Designing a minibinder against Odorant Binding Protein 4

The target is Odorant Binding Protein 4 from Ditrysia, a member of a family of small insect proteins that carry odor molecules. The site is mostly helical, with methionines and other nonpolar side chains lying among glutamines and lysines.

Target sequence: MTRAQVKNTMTMMKKQCLPKTGATEDKVARIEEGVFIEEHSVMCYIACVYKAIQVVKNDRLDIGLVSKQIDLLYPQNMKESAKKAAGQCVSIQDKYSDMCEAIFYATKCYYEADPSTFIFP

Starting sequence of the 91-residue minibinder: GKLKLTEEERKERILDVKFLLTFMMAKAEQLIEKAKEKGGEEGGRLLEEAEKIIEDVEEFARRFRRVLASGDDEELEELLEELMEYHERLV

In silico complex, binder last:
């Protein structure tokens, strides 16, 4: 798939996740640009999107599931870099008991590790 | 008015259908794995849920093939709306 096609597919999940979490468009609009607003509704929005694409197991981003979805969805030239970045960041989740916080900070870590392959609606 | 999509819009809808079906199957696979870990009555309930999802995916896939053959953009939009609603209930 192209980057644009991956983004479009993930954008379907935004429509479901905004009302479910109470997050507002203005607060989630720039996540792909590295703007991570530290509000619980925004954190749960990110978690909701990842749950919708089936990469959450036991209330955590699961590196095996993340790797499978990267292989399925991402452009070939981005797959290895994206998986490497995700693998560096999943252990951050151990610092948090709350699912939404754990996933939020792992996602922020992933963006910071490789902004060029980070795709988010 | 009769819905008509541009070629690019139609390709986007087709990809959206394909990925929703894929996410539904991924959900069923996770339920099967969880069923193996749980066992017992809870495991049986999870397997039943997974089997229902798989049956529904197969029915949606057959409908998708018919929509592709007909080229009816209105039917493609209806299918996508139903898949979106189904997927929302799974998540």
């Amino acid at each position: 798939m192209t980057r644009a096609q991956v983004k479009n597919t993930m954008t379907m999940m935004k429509k479901q996740c905004l009302p479910k979490t109470g997050a507002t468009e203005d607060k989630v609009a720039r996540i792909e640009e590295g703007v991570f607003i530290e509000e619980h509704s925004v954190m749960c929005y990110i978690a909701c999107v990842y749950k919708a694409i089936q990469v959450v197991k036991n209330d955590r981003l699961d590196i095996g599931l993340v790797s499978k979805q990267i292989d399925l969805l991402y452009p070939q030239n981005m797959k290895e870099s994206a998986k490497k970045a995700a693998g560096q960041c999943v252990s951050i989740q151990d610092k948090y008991s709350d699912m939404c916080e754990a996933i939020f900070y792992a996602t922020k870590c992933y963006y910071e590790a490789d902004p060029s392959t980070f795709i988010f609606p | 008015g009769k819905l008509k999509l541009t070629e690019e819009e139609r390709k986007e809808r087709i990809l959206d259908v394909k990925f929703l079906l894929t996410f539904m199957m991924a959900k069923a696979e996770q339920l099967i794995e969880k069923a193996k870990e749980k066992g017992g009555e809870e495991g049986g309930r999870l397997l039943e849920e997974a089997e229902k999802i798989i049956e529904d995916v197969e029915e949606f896939a057959r409908r998708f093939r018919r929509v592709l053959a007909s080229g009816d953009d209105e039917e493609l939009e209806e299918l996508l709306e139903e898949l979106m609603e189904y997927h929302e209930r799974l998540v």

The binder meets the site mainly through helices 1 and 3. Each design below is made from, and compared with, the best so far, called the incumbent. All structures and effects on binding are computed estimates, untested by experiment.

The first design makes the edit E37L in helix 1, where the glutamate only grazes the target's K57. Owing to E37L, the complex is predicted to weaken. The binder can no longer be placed reliably on the target. The glutamate may offer the lysine a longer-range attraction that leucine cannot, though so faint a contact explains little.

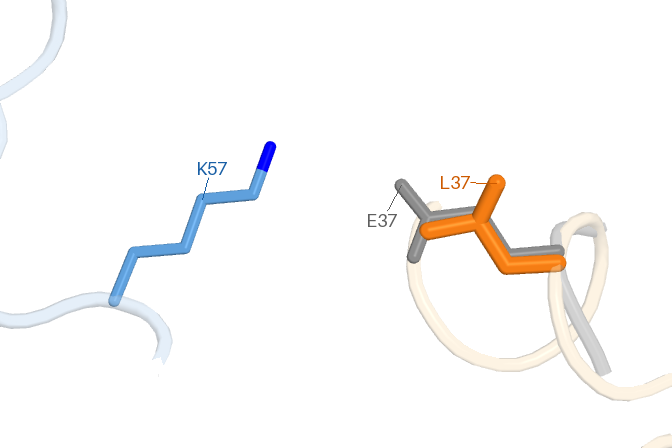
E37L laid onto the earlier design's pose, with the old side chain gray, the new one orange and the target's K57 blue. Throughout, dashed lines are the polar contacts of just the one model drawn; a bond that most other predictions lack is treated as absent in the text.

Next comes D16P, at a helix 1 aspartate that rests against the target's M12. The prediction for D16P: no real change in binding, so the starting design stays. Proline still meets M12, while the binder's F19 and F23 trade some contacts for others. Proline usually strains a helix, and the contacts do not explain why it is tolerated here.

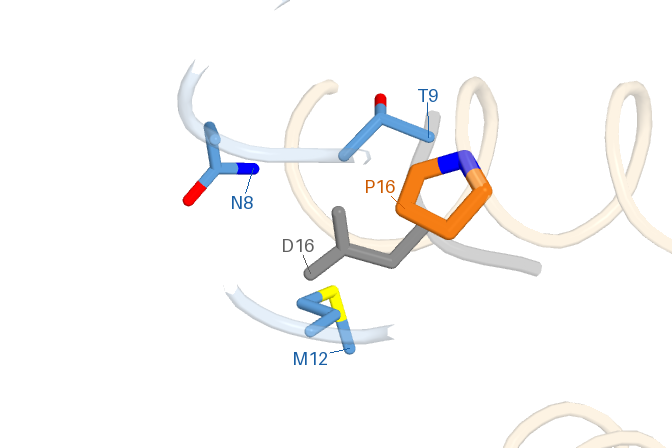
D16P with the target's N8, T9 and M12.

E12Q replaces a helix 1 glutamate that scarcely reaches the target's N8. Note that E12Q is expected to strengthen the complex, and this design becomes the incumbent. The glutamine lies against N8 and hydrogen-bonds to the target's T9, which now also bonds to the binder's D16. An amide can both donate and accept hydrogen bonds and is easier to bury than a charge, which probably suits this neutral, polar patch.

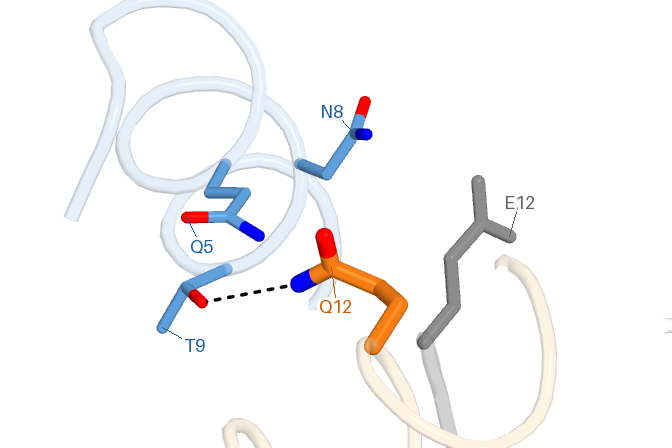
E12Q with the target's Q5, N8 and T9.

L20W and Q30L come together in helix 1. The leucine touches the target's M12, and the glutamine hydrogen-bonds to the backbone and side chain of the target's Q54. Owing to this pair, the modeled complex weakens. On the target, tryptophan reaches M12 and M13, and the new leucine meets K57 but cannot bond to Q54. The binder's H87 and V91 also lose some packing. Either added bulk or the missing bonds could be responsible.

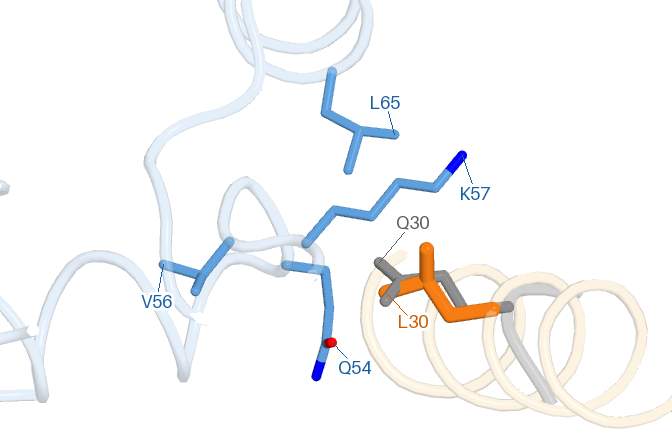
Q30L with the target's Q54, V56, K57 and L65.

Q12S shortens the side chain that engages the target's N8 and T9. The prediction for Q12S: a worse binder. Serine only brushes N8, and the bond to T9 disappears. Polarity alone seems insufficient without the length to reach a partner.

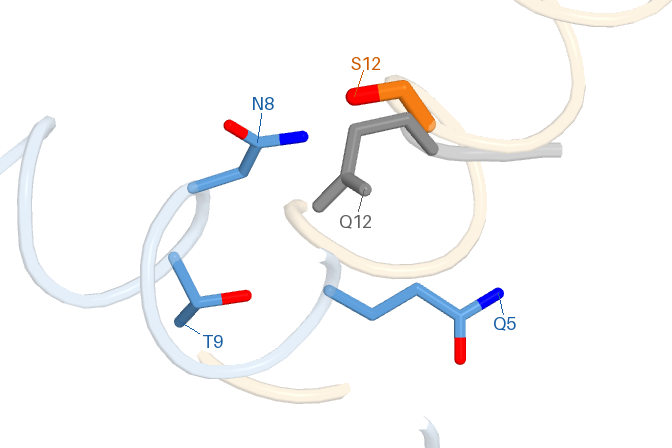
Q12S with the target's Q5, N8 and T9.

Q12A changes the same glutamine, this time alongside L15V, at a helix 1 leucine that leans on the target's Q5. Together they are expected to weaken the complex. Alanine makes no lasting contact, and valine just skims the target's M1 and T9. Shortening both side chains probably loosens this end of the interface despite new contacts farther along, though their effects cannot be separated.

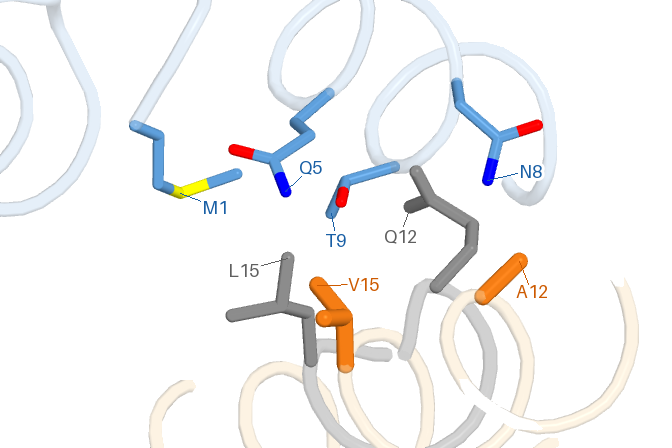
Q12A and L15V with the target's M1, Q5, N8 and T9.

D16S replaces the aspartate that now bonds to the target's T9 as well as touching M12. With D16S, the complex is predicted to hold about as before, and the edit is not kept. Serine retains the M12 contact but loses the bond, while the binder's Q12 gains one to the target's N8. The gain may offset the loss.

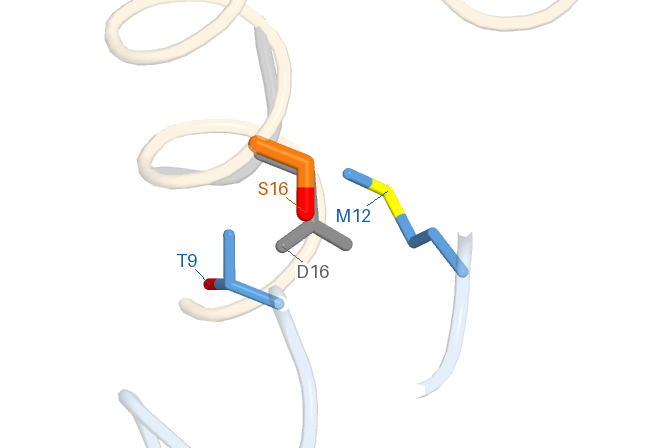
D16S with the target's T9 and M12.

In helix 3, L80F enlarges a leucine at the very edge of contact with the target's M12. The prediction for L80F: essentially unchanged binding, so leucine stays. The ring does settle against M12, but the binder's D16 loses its bond to the target's T9. An added contact need not be a net gain.

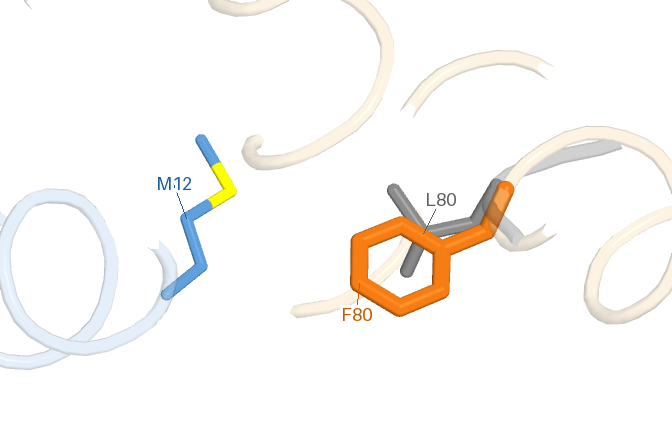
L80F with the target's M12.

V91Y alters the loop residue at the binder's C terminus, which sits against the target's K51 and A52. Note that V91Y is expected to leave the complex about as strong as before, and it is set aside. Tyrosine touches the target's Q16, K20 and A52, bonding to Q16 through its side chain and to K20 through its backbone. At a chain end, such bonds may do little more than replace bonds to water.

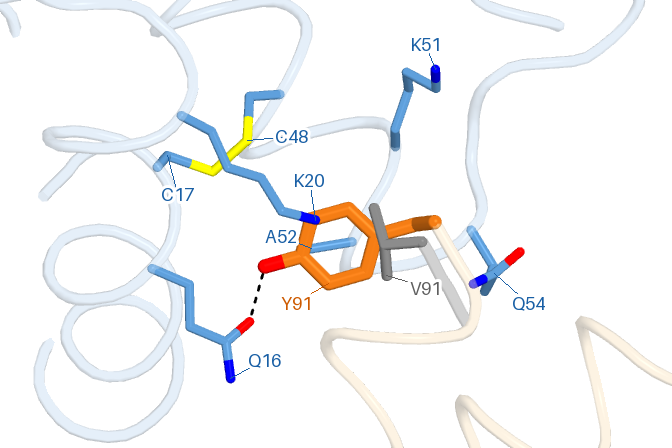
V91Y with the target's Q16, K20, K51 and A52.

F19L and L20G change neighbors in helix 1. The phenylalanine nestles among the target's M1, L72 and L73, and the leucine covers its M12. Owing to these edits, the computed complex weakens. The new leucine contacts the target's M1, T9 and L73, while glycine has no stable partner. Lost nonpolar surface and glycine's tendency to loosen helices are both plausible causes, and neither edit is tested alone.

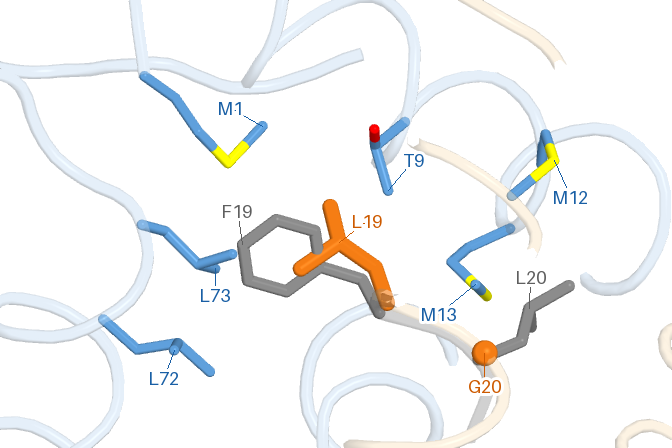
F19L and L20G with the target's M1, T9, M12, L72 and L73.

Another design pairs Q30M with V91W, replacing the glutamine bonded to the target's Q54 and the valine beside its K51 and A52. The prediction for the pair: a worse binder. Methionine hardly reaches the target's Q54 and V56, while tryptophan bonds to its Q16 and spreads over K20, C48 and A52. Since position 91 tolerates tyrosine, the lost Q54 bonds are the likelier cause, although tryptophan may contribute.

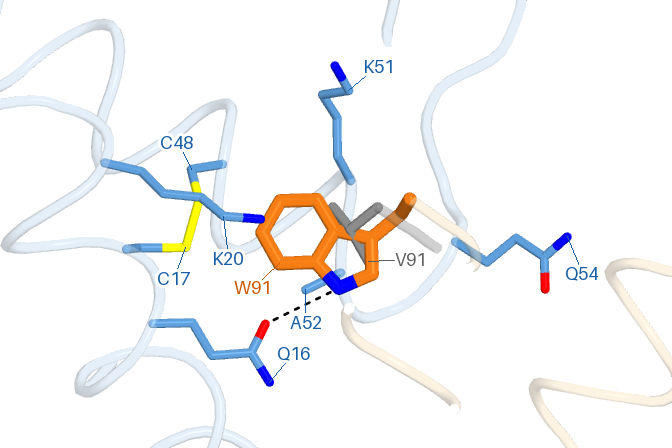
V91W with the target's Q16, K20, C48 and A52.

V91T puts a polar residue of similar shape in place of that valine next to the target's K51 and A52. With V91T, the modeled complex holds much as before, and valine is retained. Threonine keeps the A52 contact and hydrogen-bonds to the target's Q16 and K20. Again, extra bonds at the terminus appear to buy little.

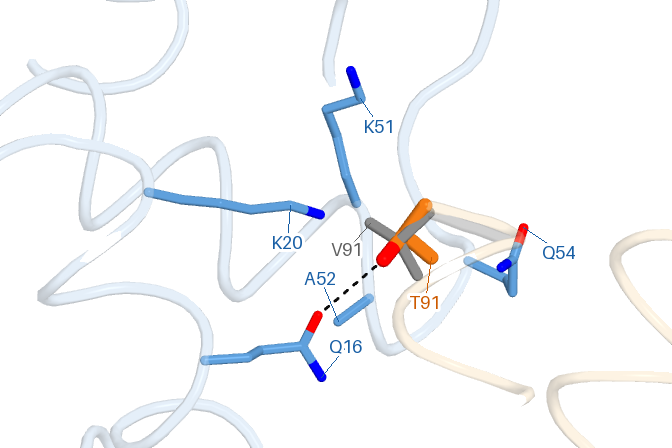
V91T with the target's Q16, K20, K51 and A52.

H87W changes a helix 3 histidine that fits against the target's M13 and A52 and bonds to the A52 backbone. Owing to H87W, the complex is predicted to weaken. Tryptophan touches both residues and the target's Q54, but the bond is gone. The binder's E88 also loses its backbone bond to the target's K20, and the binder's V91 leaves A52. The larger ring probably displaces this end of the helix.

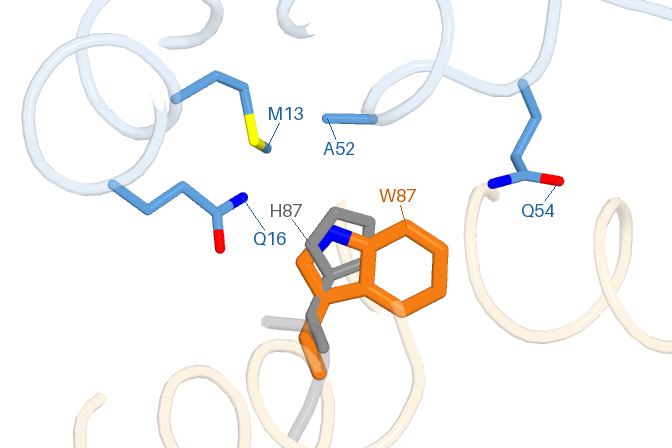
H87W with the target's M13, Q16, A52 and Q54.

Q12F substitutes an aromatic ring for the amide that contacts the target's N8 and T9. The prediction for Q12F: a worse binder. The ring lies on the target's Q5 and N8 but cannot hydrogen-bond to T9. Taken with glutamate and serine, this suggests that the position wants both reach and a neutral polar tip.

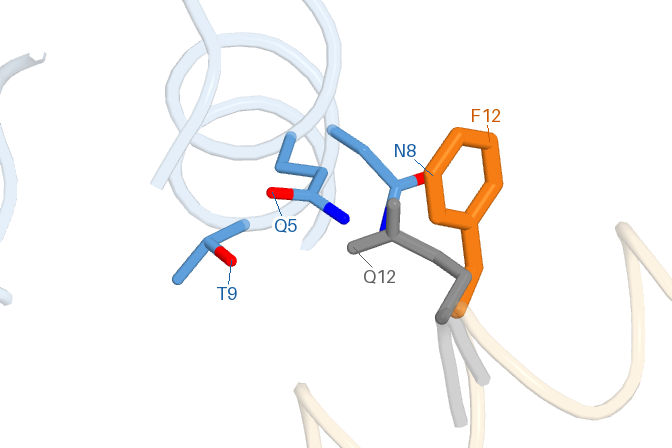
Q12F with the target's Q5, N8 and T9.

D16I and F23W arrive together in helix 1. The aspartate bonds to the target's T9 and rests on its M12, and the phenylalanine lies against its M13 and I53. Note that the pair is expected to weaken the complex greatly. No reliable arrangement of the two proteins emerges, so there are no new contacts to read. The branched isoleucine or the larger ring may crowd the middle of the interface, but neither can be singled out.

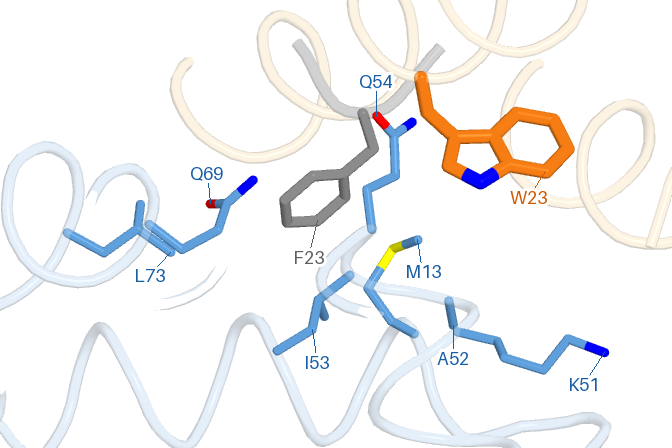
F23W with the target's M13, A52, I53 and Q54.

E88S trims a helix 3 glutamate that touches the target's Q16 and bonds through its backbone to the target's K20. Owing to E88S, the modeled complex strengthens, and the incumbent now carries E12Q and E88S. Serine preserves those contacts and adds a side-chain hydrogen bond to K20. Glutamate might seem the natural partner for lysine, but it forms no salt bridge here, and the short hydroxyl may be better placed.

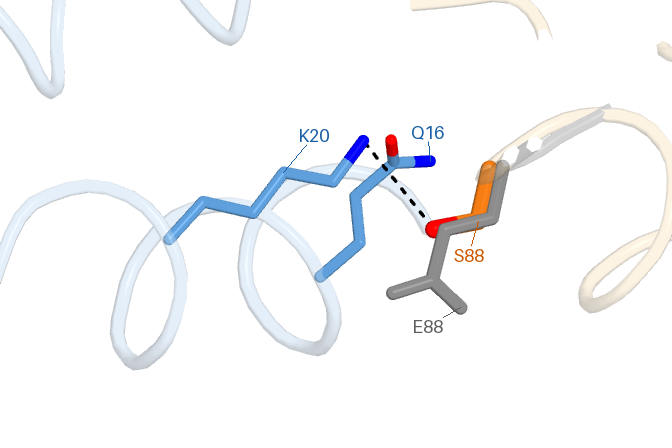
E88S with the target's Q16 and K20.

D16V is a single edit at the aspartate that bonds to the target's T9 and touches its M12. The prediction for D16V: a far worse binder. Valine meets both residues without the bond, and the binder's Q12, F19 and L20 lose their packing against the target's N8, L72 and M12, respectively. Serine and proline also lack the bond and are tolerated, so its loss is not explanation enough. Valine, like isoleucine, branches right beside the backbone, and that shape may keep neighboring residues from settling onto the target.

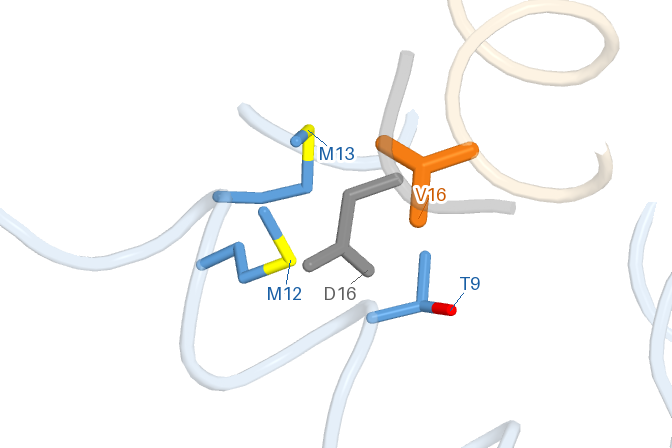
D16V with the target's T9, M12 and M13.

L15P and E29N change two well-separated positions in helix 1. The leucine leans on the target's Q5, and the glutamate forms a salt bridge with the target's K68. Note that together they are expected to weaken the complex greatly. The binder's position on the target becomes uncertain. Proline may distort the helix here, even though it is tolerated at position 16, and neutral asparagine cannot form a salt bridge. Either or both could account for the loss.

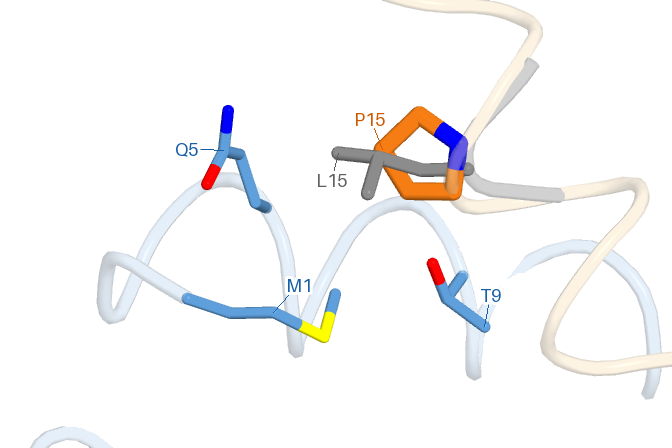
L15P laid onto the earlier design's pose, with the target's M1, Q5 and T9.

F23V and A26M redistribute bulk across one turn of helix 1. The phenylalanine sits against the target's M13 and I53, and the alanine against its Q54. Owing to this pair, the complex is predicted to strengthen, and both edits join the incumbent. Valine touches the target's I53 and Q54, while methionine stretches across Q54 to Q69. The binder's F19 trades the target's M1 and L72 for I53, its L15 picks up M1, and its Q12 gains a bond to the backbone of the target's Q5. A smaller side chain beside a longer, flexible one may let the helix sit more snugly, though the credit belongs to the pair.

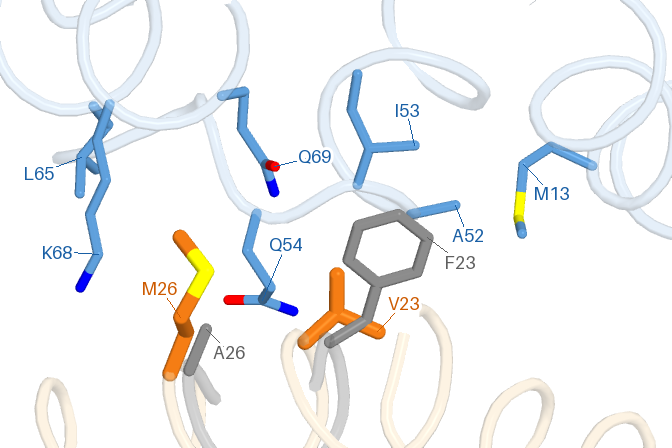
F23V and A26M with the target's M13, I53, Q54 and Q69.

The best design overall carries E12Q, F23V, A26M and E88S. It is predicted to bind far better than the starting design, and its interface is modeled with confidence.

Final sequence: GKLKLTEEERKQRILDVKFLLTVMMMKAEQLIEKAKEKGGEEGGRLLEEAEKIIEDVEEFARRFRRVLASGDDEELEELLEELMEYHSRLV

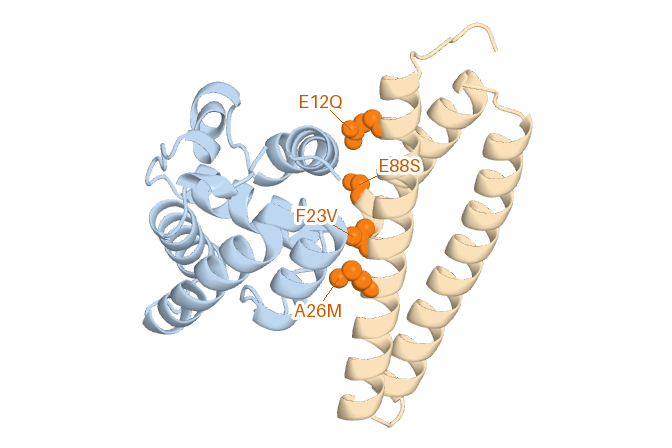
The final complex, with the target pale blue, the binder pale orange and the side chains that differ from the start as orange spheres.

Against this target, the predictions favor a helix with a nonpolar center and well-placed polar groups on either side. In the center, the binder's L15, F19 and L20 cover the target's M1, M12, I53 and L73, and a compact V23 paired with a long M26 extends that surface to the target's Q54 and Q69. On one side, binder position 12 does best with a neutral amide long enough to bond to the target's T9, and position 16 accepts aspartate or serine. On the other, the binder's Q30 bonds to the target's Q54, while its E29 and E33 form salt bridges with the target's K68 and K57. Glutamate is also preferred to leucine at binder position 37.

On helix 3, the predictions favor histidine at 87, bonded to the backbone of the target's A52, and a small serine at 88 beside the target's K20, although only the serine's backbone bond persists in the final model. Larger side chains at binder positions 80 and 91 bring no predicted gain. The clearest things to avoid are branching next to the backbone at 16, an acidic, short or aromatic residue at 12, and tryptophan at 87. Paired edits also argue, less directly, against shrinking 15, 19 or 20, placing tryptophan at 20 or 23, and giving up the charge at 29 or the amide at 30.